Client: My target is 3-hydroxyacyl-ACP dehydratase from Actinomycetes, possibly just one domain of it, and my binder is a nanobody.

Target sequence: MTQVVHDPSAAPGRTEAVASFPVDAGDPVFPGHYPGYPVLPGVYLIEYADRAVRAQPALAAGGPPVRLAAVERCRFLAPVYPGDVVTIALTAEDTEAGLRCTAKAATGRGPAADITLSYRREQAG

Starting nanobody: QVKLEESGGGSVQAGGSLRLSCAASGHISSFKYMGWFRQVPGKEREGVARINTRLGRIWYADSVRDRFTISQDNAKNTVYLQMNSLKLEDTAIYYCTLAKNIVPIISGSGIVWGQGTQVTVSS

Predicted complex (target, then binder):
């Protein structure tokens, strides 16, 4: 899990990744998904997004625990292949129940997915 | 135009207290979050405290949770950071921030940053 530090001198419009997930070419999912055409299942990208959110002290850690309540939207834009590195950029907003997070997944070939996750904060006590 | 006016920094001995202030002015109606990041020279910036000025929801970094208190005066569009029980490791430049969303890793276009206020804690 790699964390990128905000630099106030950074150029406008640049989005910094909060996490990187190398796709292991040896993952046993690939022979079956799909024979002759290995492609990372889309559910892996949802899991990467959830892990990225949970790893951020500013979002999930450091307060009442959050639970993933829904995948509100998931749009797969391009395939992800063995050996790729998936980067995740996040934005979030408070909701009355907890958090809504938007994850943008990308590889060296460009955007791979846009995923919106909603979380519910547990009540204290 | 958005402006952040910071005050309250300085030097203090360990165990002491300081209070930072940050007042926002200009076209700020779309901004929902105010707070502080800090930076030790040679290290990455880290979030310290944040308040959602509309919902009142507050977040603290674990390293400051029981020692720092963020509060707001909505009539003045001002937030305060009360820093108690200061430690040597709290020495840093503290930057007030104003933001539309929670962004854990931040593009330069998503956050308005203050000029920074030095806080120095000595033994």
């Amino acid at each position: 899990m790699t964390q990128v530090v905000h630099d106030p001198s950074a150029a406008p419009g640049r989005t910094e990744a909060v996490a990187s997930f190398p796709v292991d070419a040896g993952d046993p999912v690939f022979p079956g998904h799909y024979p002759g055409y290995p492609v990372l299942p889309g559910v892996y990208l949802i899991e990467y997004a959830d892990r990225a959110v949970r790893a951020q002290p500013a979002l999930a850690a450091g307060g009442p625990p959050v639970r993933l309540a829904a995948v509100e939207r998931c749009r797969f834009l391009a395939p992800v292949y063995p050996g790729d590195v998936v980067t995740i950029a996040l934005t979030a907003e408070d909701t009355e129940a907890g958090l809504r997070c938007t994850a943008k997944a990308a590889t060296g070939r460009g955007p791979a997915a846009d995923i919106t996750l909603s979380y519910r904060r547990e009540q204290a006590g | 135009q958005v402006k952040l006016e910071e005050s309250g920094g300085g030097s203090v001995q360990a165990g002491g207290s300081l209070r930072l202030s940050c007042a926002a002015s200009g076209h700020i109606s779309s901004f929902k979050y105010m707070g502080w990041f800090r930076q030790v020279p040679g290290k990455e910036r880290e979030g310290v405290a944040r308040i959602n000025t509309r919902l009142g929801r507050i977040w603290y970094a674990d390293s400051v949770r029981d020692r720092f208190t963020i509060s707001q005066d909505n009539a003045k569009n001002t937030v305060y950071l009360q820093m108690n029980s200061l430690k040597l490791e709290d020495t840093a430049i503290y930057y007030c921030t104003l933001a539309k969303n929670i962004v854990p890793i931040i593009s330069g276009s998503g956050i308005v940053w203050g000029q920074g206020t030095q806080v120095t804690v000595s033994s």

How does it sit?

Consultant: Every structure and binding effect here is a model's prediction, presumably a reasonable guess, and none is measured. Numbering is sequential along each chain.

In CDR1, K32 forms a salt bridge with target E93. Target D94 is hydrogen bonded by Y33 and by N52 of CDR2, and pairs its charge with R57. Also in CDR2, R50 and W59 hydrogen bond to the target's loop backbone at A58 and P57, respectively. In CDR3, I102 bonds backbone to backbone with target A92, P104 rests against target Q56, L59 and L90, and I105 against E16 and V18.

Client: What does I106→P in CDR3 do?

Consultant: Predicted affinity rises. The isoleucine only grazes target E16 and the proline has no lasting contact, so the contacts don't explain the gain. Proline may stiffen the loop in a useful shape. This mutant becomes the running best.

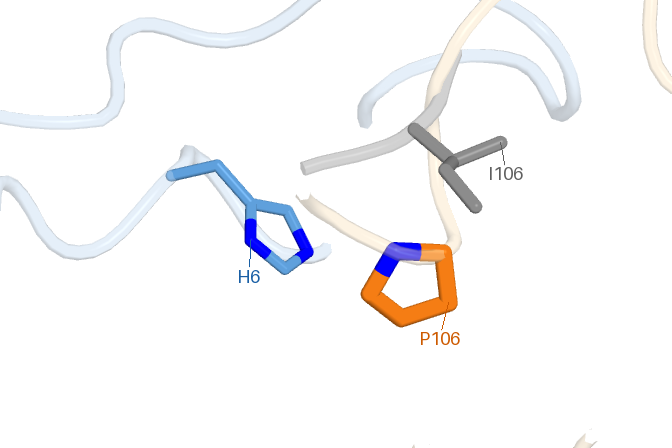
I106→P near target H6, with the old side chain in gray, the new one in orange and target residues in blue. Each close-up shows one of several predicted models, with close polar atoms joined by dashes; a bond that most other predictions lack is treated as absent in the text.

Client: And I102→V, also in CDR3?

Consultant: That is expected to hurt. Valine keeps the backbone bond to target A92 and still meets L59, but loses isoleucine's contact with E93. Binder L55 gains target D94 while binder R65 leaves G62. The shorter side chain probably fills this spot less well, so I102 stays.

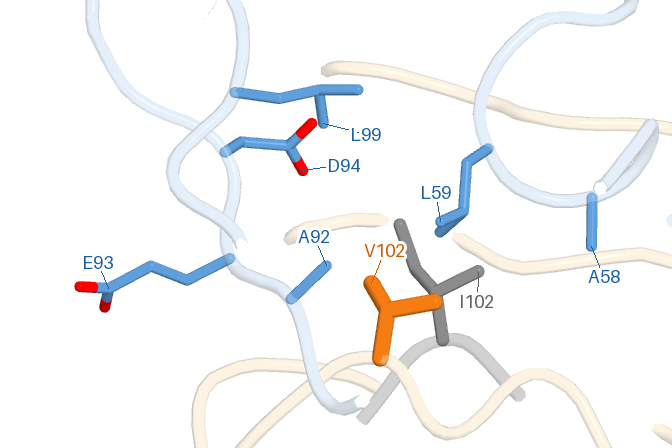
I102→V among target L59, A92, E93 and D94.

Client: What about S107→F in the same loop?

Consultant: Computed binding is about level with the running best. Serine skims target G13, R14 and T15, whereas the ring lies against R14 and T15. The pose shifts and binder S109 gains a backbone hydrogen bond to target E16, but the added contact brings no clear benefit and the mutation is not kept.

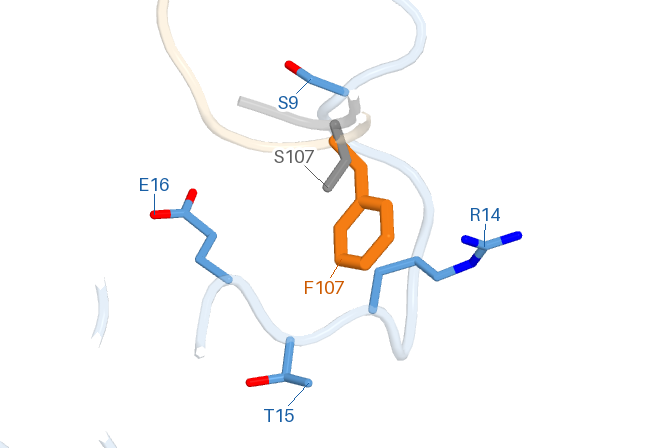
S107→F beside target R14, T15 and E16.

Client: Suppose W59→F in CDR2 comes with I102→M.

Consultant: That mutant is far less likely to bind, by the model, which cannot place it reliably. Phenylalanine lacks the ring NH that tryptophan offers target P57, and flexible methionine may fit against L59, A92 and E93 less snugly than isoleucine. Either could be responsible, and both are dropped.

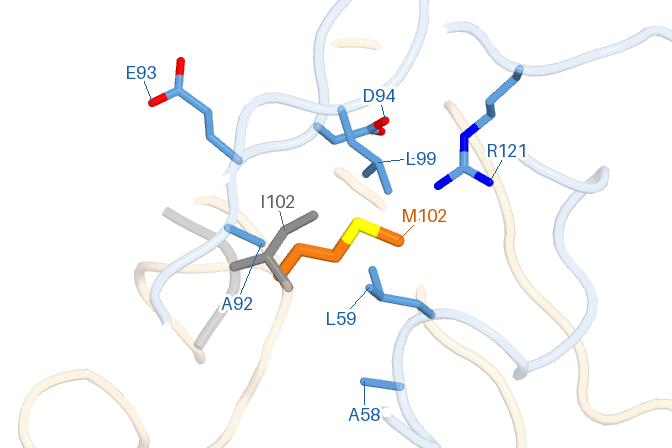
I102→M with target L59, A92, E93 and D94.

Client: How about N52→D in CDR2 with G108→A in CDR3?

Consultant: Predicted affinity falls sharply, and no dependable pose emerges. N52 hydrogen bonds to target D94, so aspartate would put two negative charges together. G108 only brushes target G13 and R14. Repulsion is a plausible cause, though the mutations aren't separated, and neither is kept.

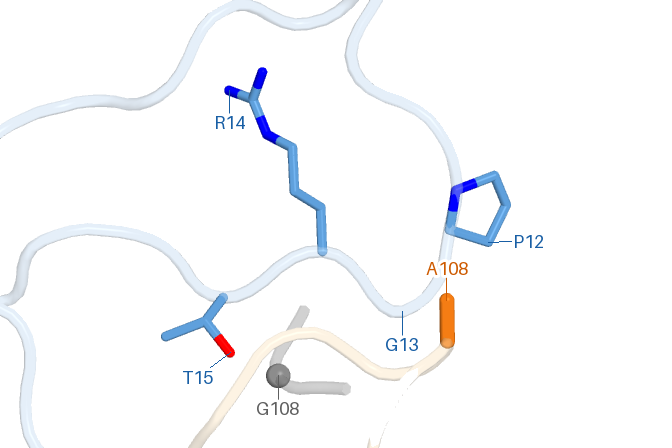
G108→A laid onto the earlier design's pose, near target G13, R14 and T15.

Client: What happens with P104→Q in CDR3?

Consultant: It underperforms in silico. Proline nestles among target V18, Q56, L59 and L90, a largely nonpolar patch that probably suits a polar amide poorly. Glutamine meets T91 instead and the pose moves. Binder V103 takes over Q56 and L59, but R50, R57 and W59 lose hydrogen bonds to the target backbone. The running best stands.

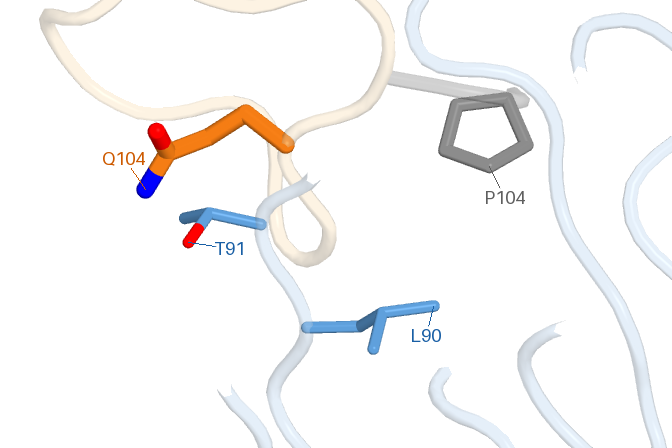
P104→Q by target L90 and T91, with the old binder laid onto the new pose.

Client: And P104→V, S107→Y and G108→R together?

Consultant: Computed binding goes up, with a shift in pose. Valine keeps nonpolar contact with target Q56 and L59, though not V18 or L90. Tyrosine hydrogen bonds to the backbone of target T15, which serine only skimmed, and arginine lies lightly by E16, L90 and T91. Binder L55 also settles against target D94 and T95. No single mutation can take the credit, and all three enter the running best.

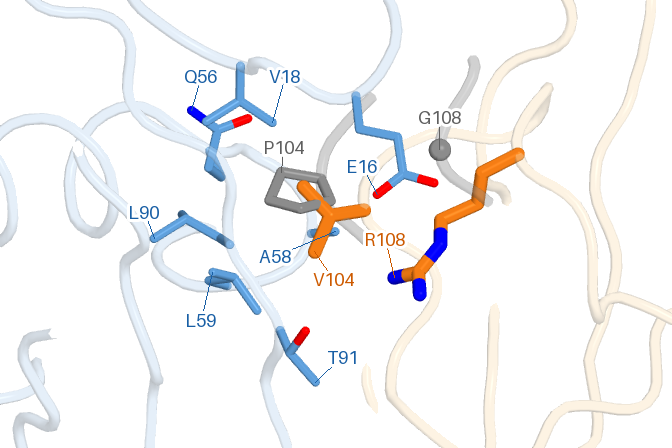
P104→V and G108→R with target E16, Q56, L59, L90 and T91.

Client: Does R54→K in CDR2 matter?

Consultant: Predicted affinity is essentially unchanged. Neither side chain holds a steady contact with the target, and the charge is the same. Binder R108 forms a salt bridge with target E16 in this mutant, without an overall gain, so R54 remains.

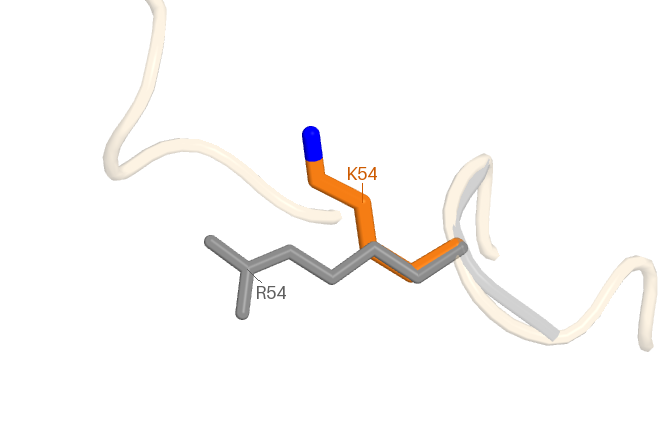
R54→K, with the old binder laid onto the new pose and no target residue close enough to draw.

Client: What of N52→H in CDR2 plus I105→S in CDR3?

Consultant: The pair outperforms the running best in silico. Locally, contact shrinks: histidine gives up the hydrogen bond to target D94, and serine keeps E16 but loses V18. Binder L55 also leaves T95. However, framework R45 now hydrogen bonds to the backbone of target H6, and both R45 and Y107 lean on target P8. That wider footprint may explain the gain, whichever mutation allows it. Both are carried forward.

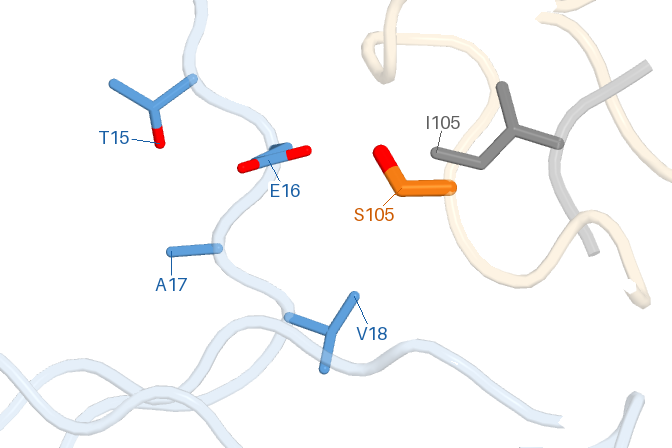
I105→S beside target T15, E16 and V18.

Client: How does Y33→K in CDR1 fare alongside L55→I in CDR2?

Consultant: It is expected to hurt badly, and the model finds no convincing placement. Both original residues lie against target D94, with Y33 hydrogen bonding to its side chain and backbone. Lysine offers a complementary charge but probably cannot reproduce that fit, and isoleucine's branching might also interfere. Neither is adopted.

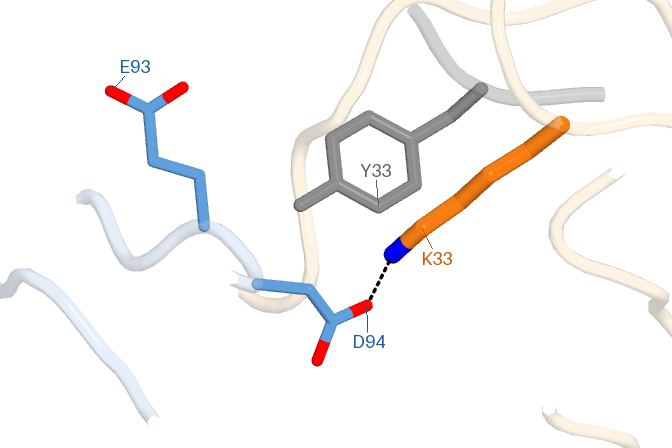
Y33→K next to target E93 and D94.

Client: And R50→N alone, in CDR2?

Consultant: Computed binding drops steeply, leaving no trustworthy pose. Arginine hydrogen bonds to the backbone of target A58. Asparagine can donate hydrogen bonds too, but is uncharged and probably too short to reach. R50 stays.

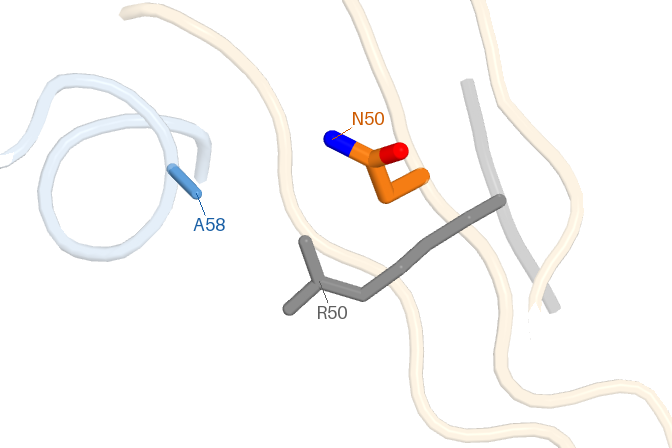
R50→N with target A58.

Client: What if Y33→W is paired with R50→Y?

Consultant: By the model, it is much less likely to bind, with no settled position on the target. Tryptophan lacks the hydroxyl that tyrosine offers target D94, and a ring at 50 is a poor mimic of the arginine reaching A58. Changing R50 alone can be this damaging, so the result says little about Y33→W. Both are discarded.

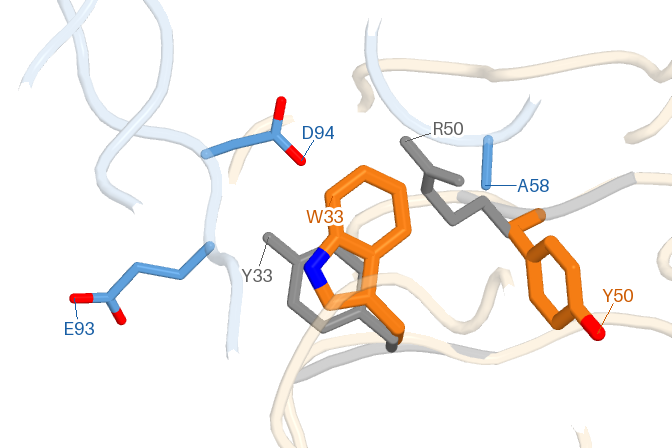
Y33→W and R50→Y laid onto the earlier design's pose, with target A58, E93 and D94.

Client: What does R108→P do in CDR3?

Consultant: Predicted affinity falls. In the running best, arginine lies against acidic target E16, while proline makes no stable contact. Binder S105 also loses E16, Y107 loses P8, and framework E44 loses its salt bridge to target R14. Proline may bend the loop away from this surface, so R108 is retained.

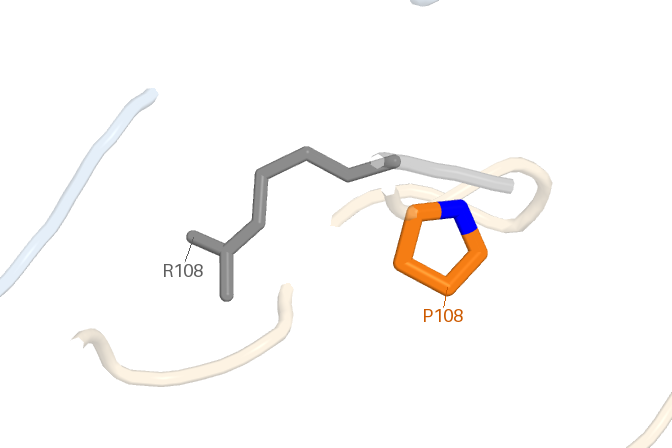
R108→P, with the old binder laid onto the new pose and no target residue near enough to show.

Client: And N101→E with Y107→G, both in CDR3?

Consultant: This mutant underperforms in silico. Glutamate meets target T91 just as asparagine does, but glycine gives up the ring's contacts with P8 and R14 and merely grazes E16. The pose shifts, and binder E44 and R45 lose their hold on target R14, H6 and P8. The missing ring is my suspect, though the added charge could contribute. Neither is kept.

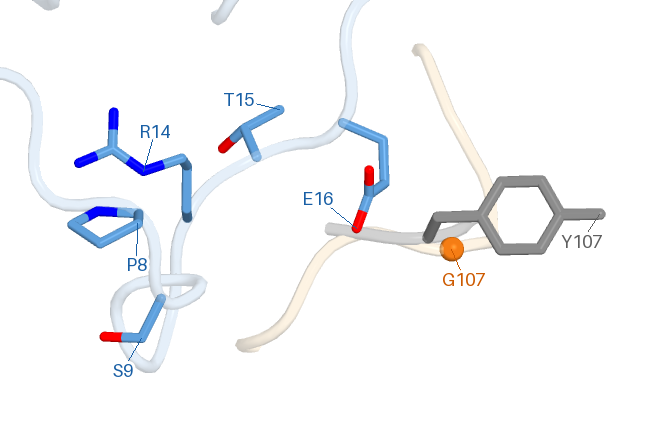
Y107→G with target P8, R14, T15 and E16.

Client: How about V103→E, in that loop too?

Consultant: Computed binding goes down a long way. Both side chains only brush target A58, so direct contacts don't explain it. The pose moves, and again E44 and R45 lose their target contacts. An acid may disturb the loop's shape or be repelled by this acid-rich face. V103 stays.

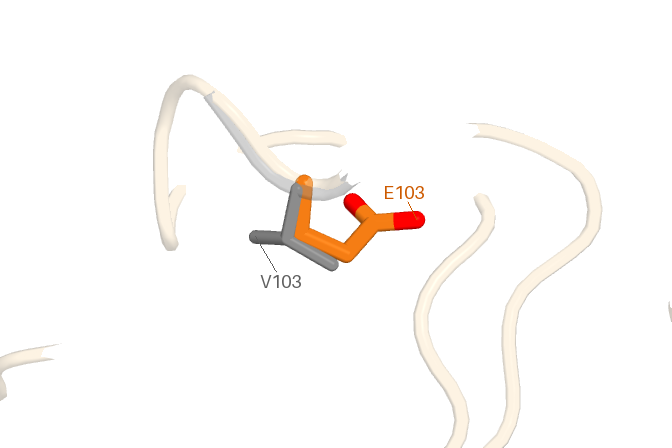
V103→E, with no target residue close enough to draw.

Client: What about W59→I in CDR2 with V104→A in CDR3?

Consultant: They are expected to hurt greatly. Isoleucine keeps target A58 but loses tryptophan's contact and hydrogen bond with P57, while alanine gives up valine's fit against Q56 and L59. In the shifted pose, binder R54 gains a salt bridge to target E96, but R45 and R50 lose their backbone bonds. Both smaller side chains probably loosen the grip on the same target loop, and neither is kept.

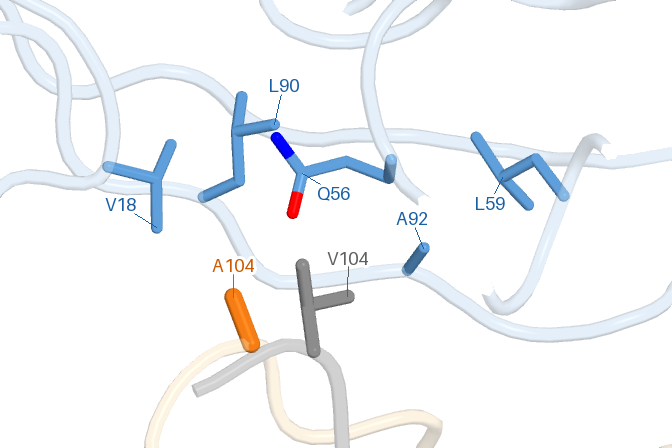
V104→A among target V18, Q56, L59 and L90.

Client: And R50→V?

Consultant: Predicted affinity falls drastically, with no credible pose. Valine's side chain cannot hydrogen bond to the backbone of target A58. Together with the asparagine result, this suggests the site needs arginine's reach and perhaps its charge. The running best is unchanged.

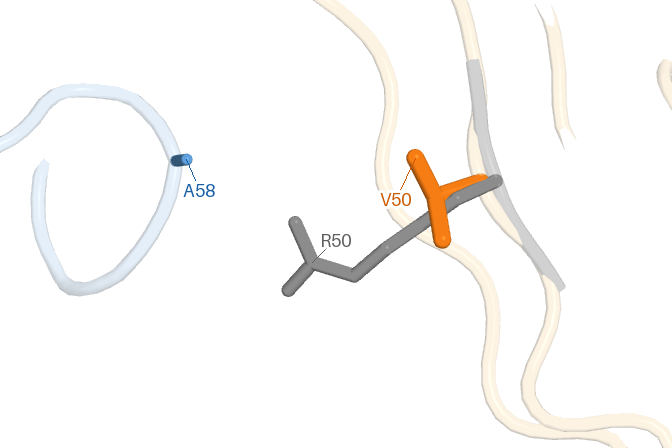
R50→V laid onto the earlier design's pose, with target A58.

Client: Which design comes out best overall?

Consultant: The one carrying N52→H, P104→V, I105→S, I106→P, S107→Y and G108→R. By the model it is far more likely to bind than the start, and its interface is predicted with confidence.

Final nanobody: QVKLEESGGGSVQAGGSLRLSCAASGHISSFKYMGWFRQVPGKEREGVARIHTRLGRIWYADSVRDRFTISQDNAKNTVYLQMNSLKLEDTAIYYCTLAKNIVVSPYRSGIVWGQGTQVTVSS

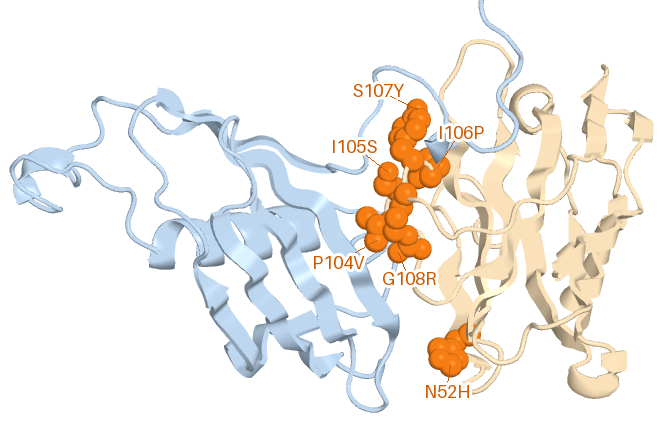
The whole final complex, with the target in pale blue, the binder in pale orange and side chains that differ from the start as orange spheres.

Client: So what does this target want from a binder?

Consultant: At its acidic strand, the predictions favor positive charges and hydrogen bond donors: binder K32 for target E93, and Y33 and R57 for D94, although K32 and R57 are never varied. The target loop from Q56 to L59 favors long donors that reach its backbone, R50 and W59, with nonpolar I102 and V104 against L59. Near the target's N-terminus, the favored arrangement has Y107 on P8 and R14, R108 by E16, and framework E44, R45 and W113 extending the footprint.

The predictions argue against replacing R50, shortening I102, or placing glutamate at 103, glutamine at 104 or proline at 108. Less certainly, since those mutations come in pairs, they also disfavor an acid at 52, replacing Y33 or W59, and stripping the ring from 107.